The target is a GYD domain-containing protein from Limnohabitans.

Target sequence: MALYLVRSRYTPTAFQGMLAAPSDRGEAAKALFKSMGFKTHEVLFSISNGSIVCLIEGTAEQITEAQMITMSTGAFAEIQVEELISTKAMKAAMTSAGAKAAKYKAPNK

Starting nanobody, numbered sequentially along the chain: DVQLVESGGGVVQPGGSLRLSCVASGYTFSRYLMGWYRQAPGKEREKVAHIFSTGITDYADSAKGRFTISRDESKNTVYLQMNSLRPEDTAAYYCRAIGFAPFDDYWGQGTLVTVSS

Predicted complex (target, then binder):
Amino acid sequence: MALYLVRSRYTPTAFQGMLAAPSDRGEAAKALFKSMGFKTHEVLFSISNGSIVCLIEGTAEQITEAQMITMSTGAFAEIQVEELISTKAMKAAMTSAGAKAAKYKAPNK
Amino acid sequence: DVQLVESGGGVVQPGGSLRLSCVASGYTFSRYLMGWYRQAPGKEREKVAHIFSTGITDYADSAKGRFTISRDESKNTVYLQMNSLRPEDTAAYYCRAIGFAPFDDYWGQGTLVTVSS
Repeated sequence: MALYLVRSRYTPTAFQGMLAAPSDRGEAAKALFKSMGFKTHEVLFSISNGSIVCLIEGTAEQITEAQMITMSTGAFAEIQVEELISTKAMKAAMTSAGAKAAKYKAPNK
Repeated sequence: DVQLVESGGGVVQPGGSLRLSCVASGYTFSRYLMGWYRQAPGKEREKVAHIFSTGITDYADSAKGRFTISRDESKNTVYLQMNSLRPEDTAAYYCRAIGFAPFDDYWGQGTLVTVSS
């Protein structure tokens, strides 16, 4: 399980659909992600570029499946996925890297 | 186009049972979440149950233990078995196909369920 930030930019056709039949896209996305086995933290709308923004936990395989499904709809012009770790995991990585770096000896020493 | 047609509503006494059916046409649903919603007079429409093509289900608290959502993919049909019905279950019941795309979010016309003695 990993944490992903997913930004999915809507097409003009998707906006036409929203105006024609308004719906809560956050409620819909949360339900769909739950059915696919994700844990959803947040679903928000970015006013900067008309994107739905999701913070979700899952596997890379689940993310790939969700991308294939969502890109195939024609509702999204672009999907960006960013894998994240917690700041606690980041601290654990610092400790491990520090121990390994302490074993490294520069060639001029 | 996806079309959803509900049936099976009616009048039933408290403690009774009904089975609702929703027949889908025009598309096969591998990427839709199917669901049942209801709207009582003067109230907002609310989720009752969801089912995904894999068979994973999710229920509103008011439905747990009494209602069962199921799917027959060979018939493109979603069912809602409602047991131990109460007067507060009186509502119009709607089938919904939920997709990621806003233009792939479909509702049926509804079927009326009345629970009264």

All structures and outcomes here are computed predictions, and none has been confirmed by experiment.

## Variant 1: F100A

F100A makes predicted binding far weaker than in the starting design, which remains the incumbent until a variant improves on it. The binder's Phe100, in CDR3, rests against target Leu32, Phe33, Met36, Ile69 and Thr70, while its backbone hydrogen-bonds to target Arg25. With alanine the model cannot place the binder reliably, probably because a methyl group leaves this largely hydrophobic patch uncovered.

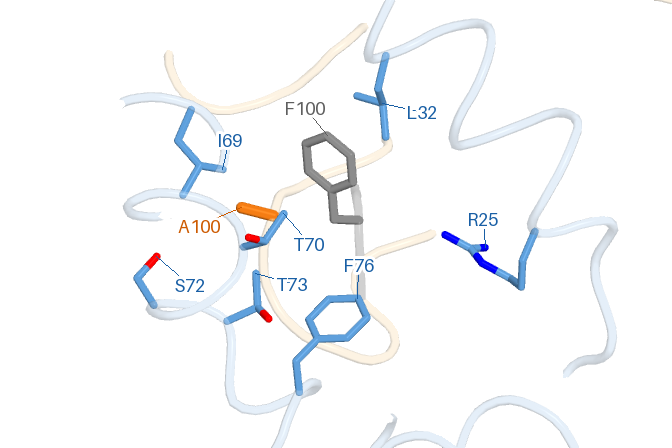
F100A laid onto the incumbent's pose near Leu32, Ile69 and Thr70, with the old side chain gray, the new one orange and target residues blue. Throughout, dashed lines are the polar contacts of just the one model drawn; the discussion ignores those that don't recur across predictions.

## Variant 2: F103M

With F103M, predicted binding is weaker. In CDR3, Phe103 covers target Thr13, Ala14 and Ala75, whereas methionine keeps the alanines but loses Thr13. The binder's Ala101 gains a backbone hydrogen bond to target Arg25, evidently without compensating. A broad ring may suit these small residues better than a flexible chain.

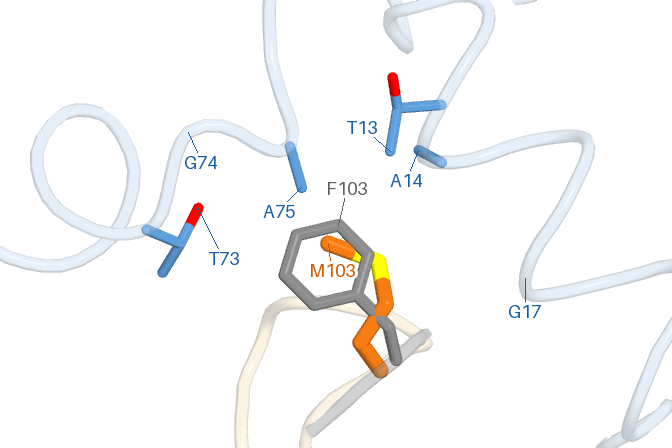
F103M beside target Thr13, Ala14 and Ala75.

## Variant 3: D105S

The swap D105S weakens predicted binding sharply. Asp105 in CDR3 forms a salt bridge with target Arg25, which a neutral serine cannot replace. The docking becomes uncertain, suggesting that this charge pair helps to position the loop.

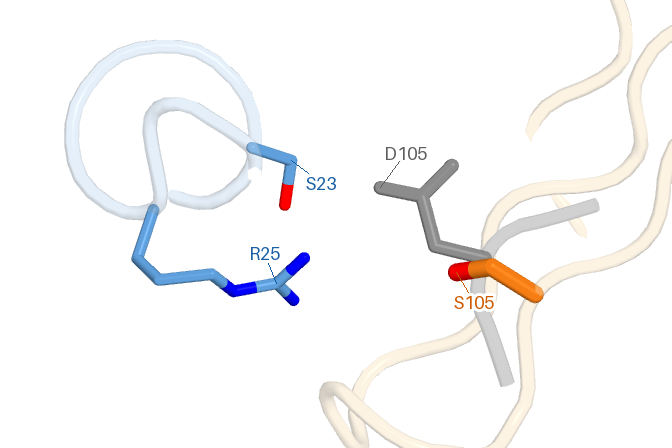
D105S near target Ser23 and Arg25.

## Variant 4: F52L + G99R

Together, F52L + G99R give much weaker predicted binding. The binder's Phe52, in CDR2, lies against target Ser35, and Gly99, in CDR3, hydrogen-bonds through its backbone to target Arg25. No dependable complex emerges. An arginine at 99 could crowd the loop and repel Arg25, but the swaps cannot be judged separately.

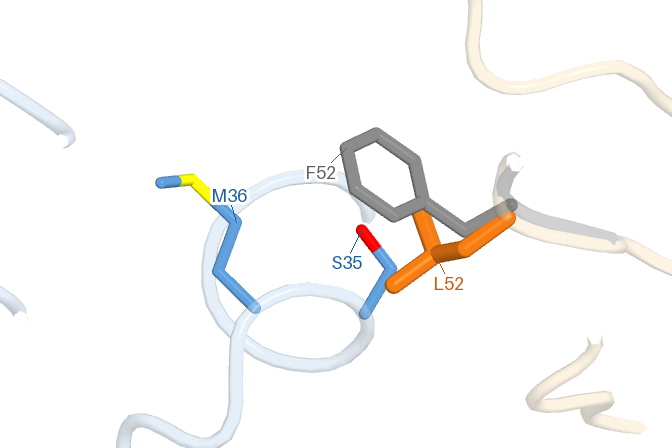
F52L laid onto the incumbent's pose beside target Ser35 and Met36.

## Variant 5: T54V + P102I

For T54V + P102I, predicted binding is far weaker. Thr54 in CDR2 makes no consistent contact with the target, while Pro102 in CDR3 nestles among target Tyr10, Ala14, Met18 and Arg25. The variant has no settled placement. Losing proline's compact, rigid ring is the likelier cause, although T54V may contribute.

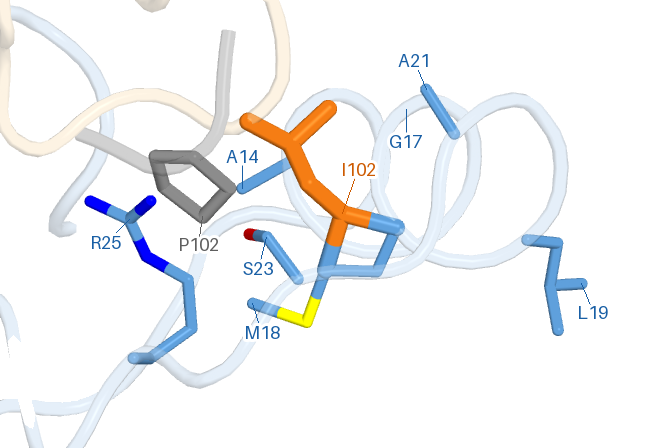
P102I near target Ala14, Met18 and Arg25.

## Variant 6: F100L

F100L leaves predicted binding much weaker. Leucine preserves the hydrophobic character of the binder's Phe100, yet the docking is again unreliable. The patch around target Leu32, Phe33 and Ile69 appears to need the size or flat face of a ring as well.

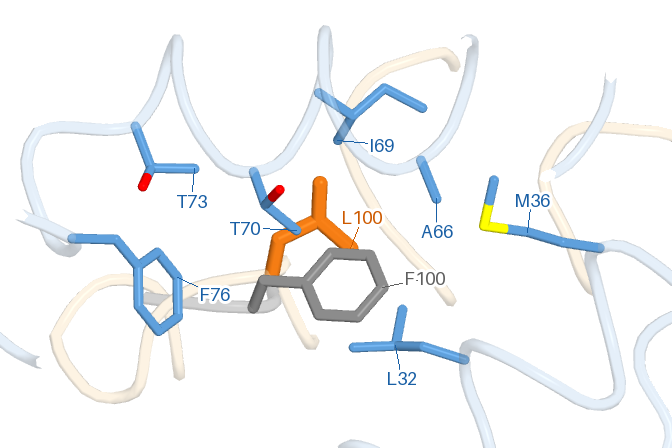
F100L laid onto the incumbent's pose near target Leu32, Met36 and Ile69.

## Variant 7: L33T + F52L

Combining L33T + F52L greatly weakens predicted binding. The binder's Leu33, in CDR1, touches Ala31 and Leu32 on a target helix, with Phe52 further along at target Ser35. The model finds no convincing arrangement. A shorter, more polar threonine may cover the helix poorly, though F52L could share responsibility.

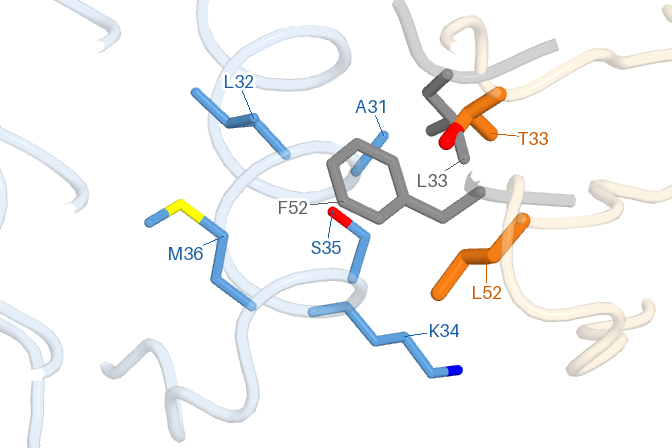
L33T + F52L along target Ala31, Leu32 and Ser35.

## Variant 8: F100M + D105G

Under F100M + D105G, predicted binding becomes far weaker. These CDR3 swaps remove both the ring against target Leu32 and Phe33 and the salt bridge to target Arg25, and the binder's position is left unresolved. Either loss might suffice, so methionine's own effect is unknown.

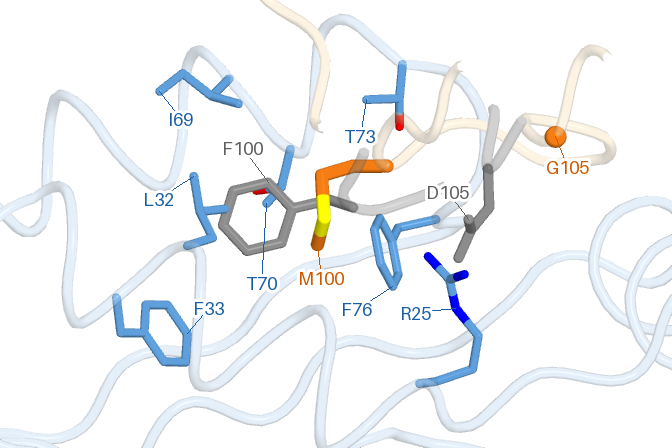
F100M + D105G with target Arg25, Leu32, Phe33 and Ile69.

## Variant 9: F52L + I98T

F52L + I98T yields much weaker predicted binding. Ile98 in CDR3 sits against target Ala28 and Leu32, a nonpolar surface that probably suits threonine's hydroxyl poorly. The complex is too uncertain to show new contacts, and the change opposite target Ser35 again prevents a clean attribution.

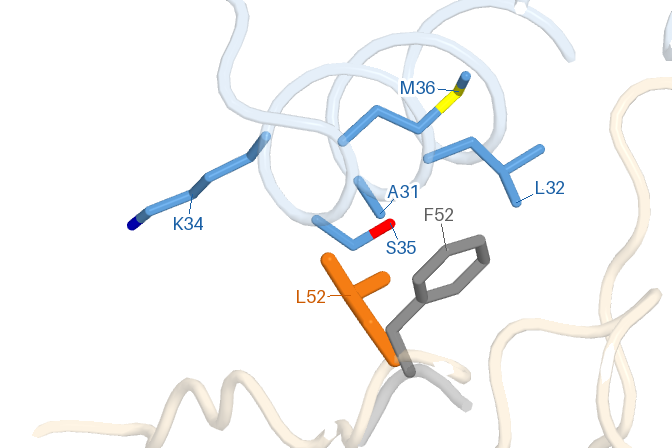
F52L laid onto the incumbent's pose near target Leu32, Ser35 and Met36.

## Variant 10: L33F + R96K

With L33F + R96K, predicted binding falls steeply. Arg96 in CDR3 forms a salt bridge with target Glu27, despite lying near the positively charged target Arg25. Lysine keeps the charge but alters its reach and geometry, while phenylalanine at 33 may crowd target Ala31 and Leu32. Either could explain why no reliable docking results.

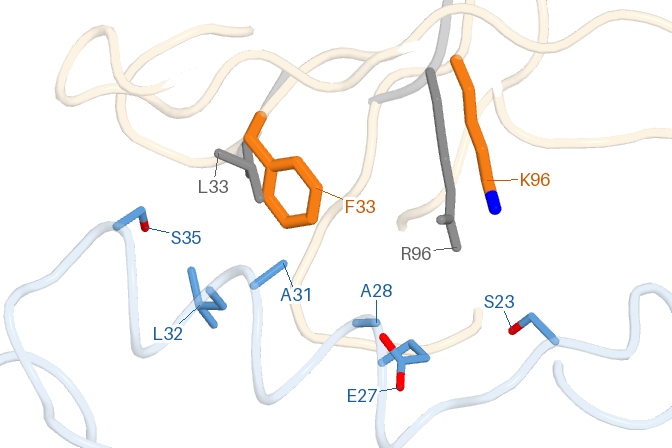
L33F + R96K facing target Glu27, Ala31 and Leu32.

## Variant 11: R31L + D105P

The pair R31L + D105P makes predicted binding far weaker. Arg31 in CDR1 only grazes target Thr73, whereas Asp105 supplies the salt bridge to target Arg25. The binder no longer takes a definite position. Given the D105S result, the lost charge is the likelier cause, and proline may also distort the backbone.

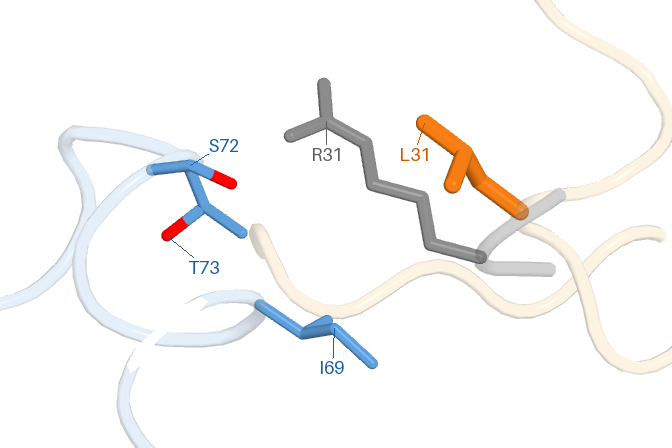
R31L laid onto the incumbent's pose near target Ile69, Ser72 and Thr73.

## Variant 12: F52S

F52S makes predicted binding far stronger, and this variant becomes the incumbent. The binder's Phe52 lay against target Ser35, which serine only brushes. No new contact accounts for the gain. One possibility is that a bulky hydrophobic group fits badly opposite this small polar residue, and that removing it lets the rest of the interface settle.

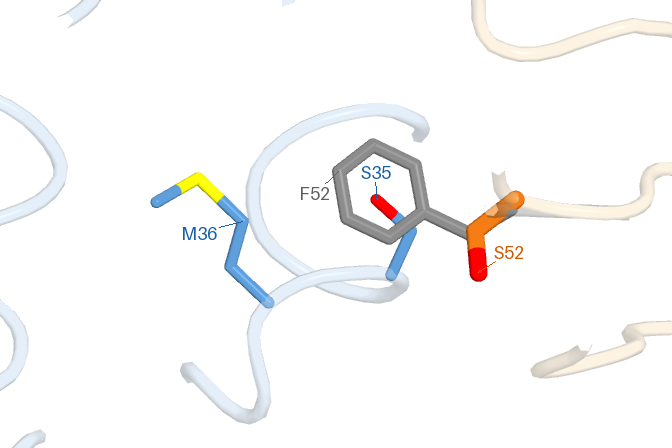
F52S beside target Ser35 and Met36.

## Variant 13: L33V + A101G

On the Ser52 incumbent, L33V + A101G gives much weaker predicted binding. The binder's Val33 keeps target Leu32 but loses Ala31. Gly101 gives up alanine's contact with target Thr73 and forms a backbone hydrogen bond to Arg25. Elsewhere in the binder, Ser52 settles against target Ser35 and Pro102 loses target Tyr10. Reduced nonpolar coverage and a looser CDR3 may both contribute.

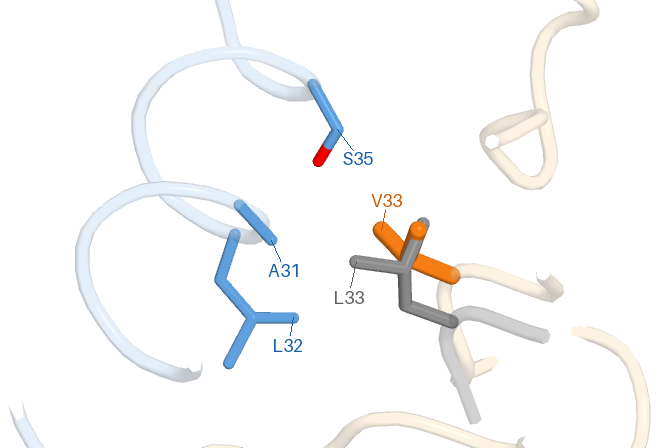
L33V beside target Ala31, Leu32 and Ser35.

## Variant 14: F100L + A101S

Predicted binding for F100L + A101S is far weaker. The swaps take the ring away from the patch around target Leu32 and add a hydroxyl where the binder's Ala101 meets target Thr73. The placement is uncertain, as it was with F100L alone, so little can be inferred about serine.

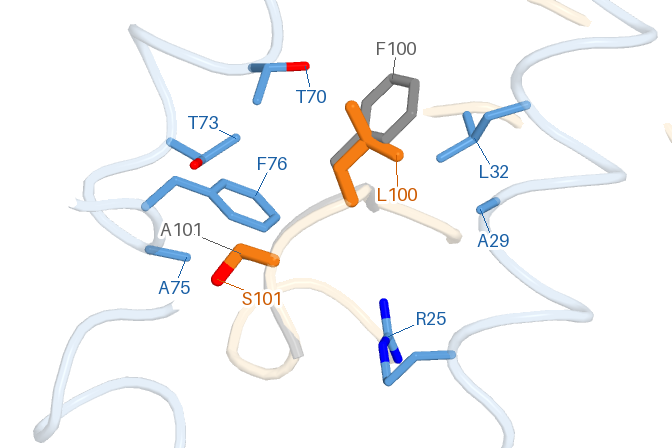
F100L + A101S near target Arg25, Leu32, Thr70 and Thr73.

## Variant 15: P102L

P102L greatly weakens predicted binding. The binder's Pro102 fits against target Tyr10, Ala14, Met18 and Arg25, but leucine, like isoleucine earlier, yields no trustworthy complex. This isolated swap suggests that a larger hydrophobic chain cannot replace proline's shape or its restraint on the loop.

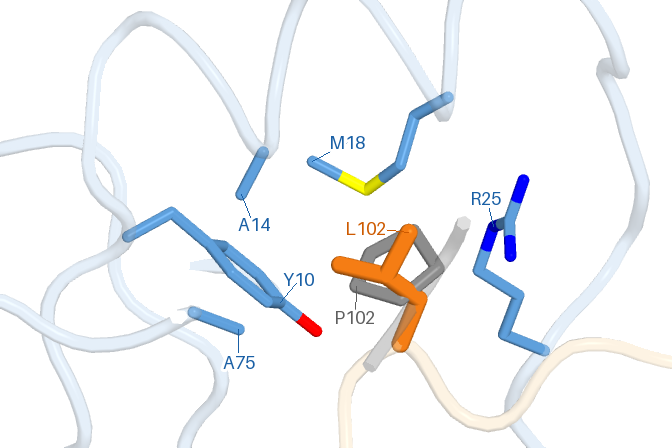
P102L among target Tyr10, Ala14, Met18 and Arg25.

## Variant 16: S52N + F100W

With S52N + F100W, predicted binding is stronger, and both swaps are carried forward. The binder's Asn52 lies against target Ser35 and hydrogen-bonds to its backbone, where serine made only slight contact. Trp100 retains the backbone bond to target Arg25 and the contacts with Leu32, Phe33 and Thr70, adding Ala29 while losing Met36 and Ile69. The binder's Ala101 also loses target Thr73. The new hydrogen bond, the larger ring or both could underlie the gain.

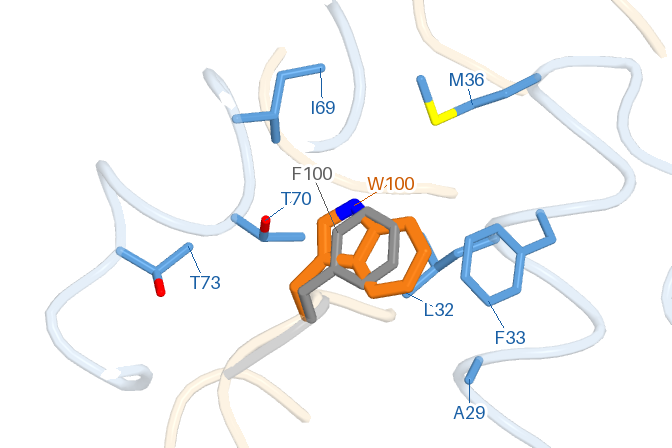
F100W among target Ala29, Leu32, Phe33 and Thr70.

## Variant 17: W100A

W100A weakens predicted binding relative to the Asn52 and Trp100 incumbent. The binder stays docked, but alanine only skims target Arg25, Leu32, Ile69, Thr73 and Phe76. The backbone hydrogen bonds from binder positions 99 and 100 to Arg25 disappear, although Ala101 regains target Thr73. The ring thus seems both to fill the patch and to hold the loop in place. The penalty is milder than for F100A, perhaps because Asn52 supports the complex better than Phe52 did.

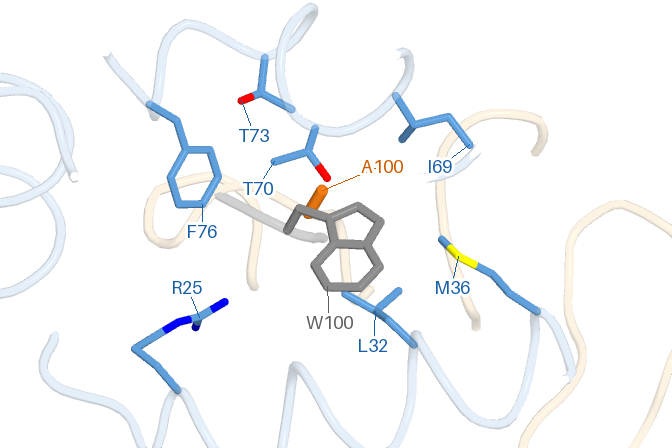
W100A near target Arg25, Leu32, Ile69 and Phe76.

## Variant 18: D58N + D105Y

D58N + D105Y leaves predicted binding far weaker. Asp58 in CDR2 lies against target Lys34 and forms a salt bridge with it, while Asp105 pairs with target Arg25. Both charges are removed, and the docking becomes doubtful. The result agrees with the other swaps at 105 but does not establish how much Asp58 matters.

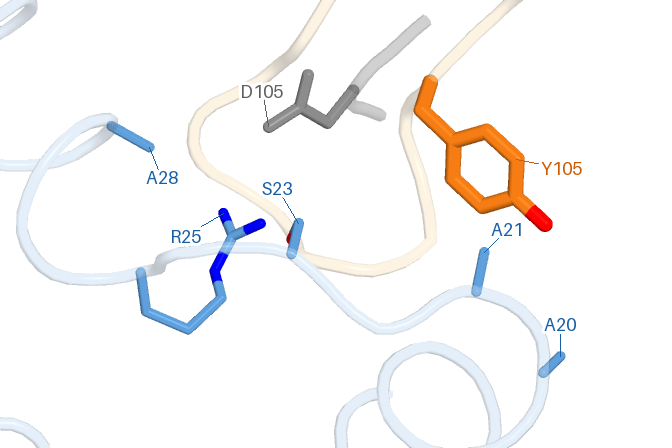
D105Y near target Ser23, Arg25 and Ala28.

## The final design and what the target favors

The best design is variant 16, which carries F52N + F100W relative to the start. Its interface is modelled with confidence, and its predicted binding is far stronger than that of the starting nanobody.

Final sequence: DVQLVESGGGVVQPGGSLRLSCVASGYTFSRYLMGWYRQAPGKEREKVAHINSTGITDYADSAKGRFTISRDESKNTVYLQMNSLRPEDTAAYYCRAIGWAPFDDYWGQGTLVTVSS

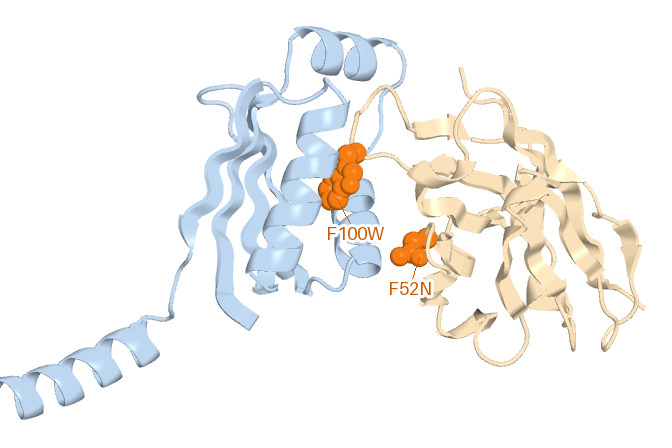
The whole final complex, with the target pale blue, the binder pale orange and the side chains that differ from the start as orange spheres.

The predictions favor an interface carried mainly by CDR3. They call for a large aromatic residue at binder position 100, against target Leu32, Phe33 and Thr70, and for proline at 102, against target Tyr10 and Met18. Phenylalanine is preferred to methionine at 103. Target Arg25 is the polar hub, engaging the backbone of binder residues 99 and 100 and the negative charge of Asp105.

Along the target helix, the predictions favor a small polar residue at binder position 52, either serine or, alongside Trp100, asparagine. Leu33 and Ile98 provide nonpolar cover, Arg96 pairs with target Glu27, and Asp58 pairs with target Lys34. These binder residues and Gly99 are reasonable to keep, although each was changed only in combination. The binder's framework Tyr37 also hydrogen-bonds to target Glu27, and its Lys47 sits near the like-charged target Lys34, but neither was varied.

The changes to avoid, on these predictions, are a return to phenylalanine at 52, a small or aliphatic residue at 100, a branched chain in place of Pro102 and any loss of the negative charge at 105.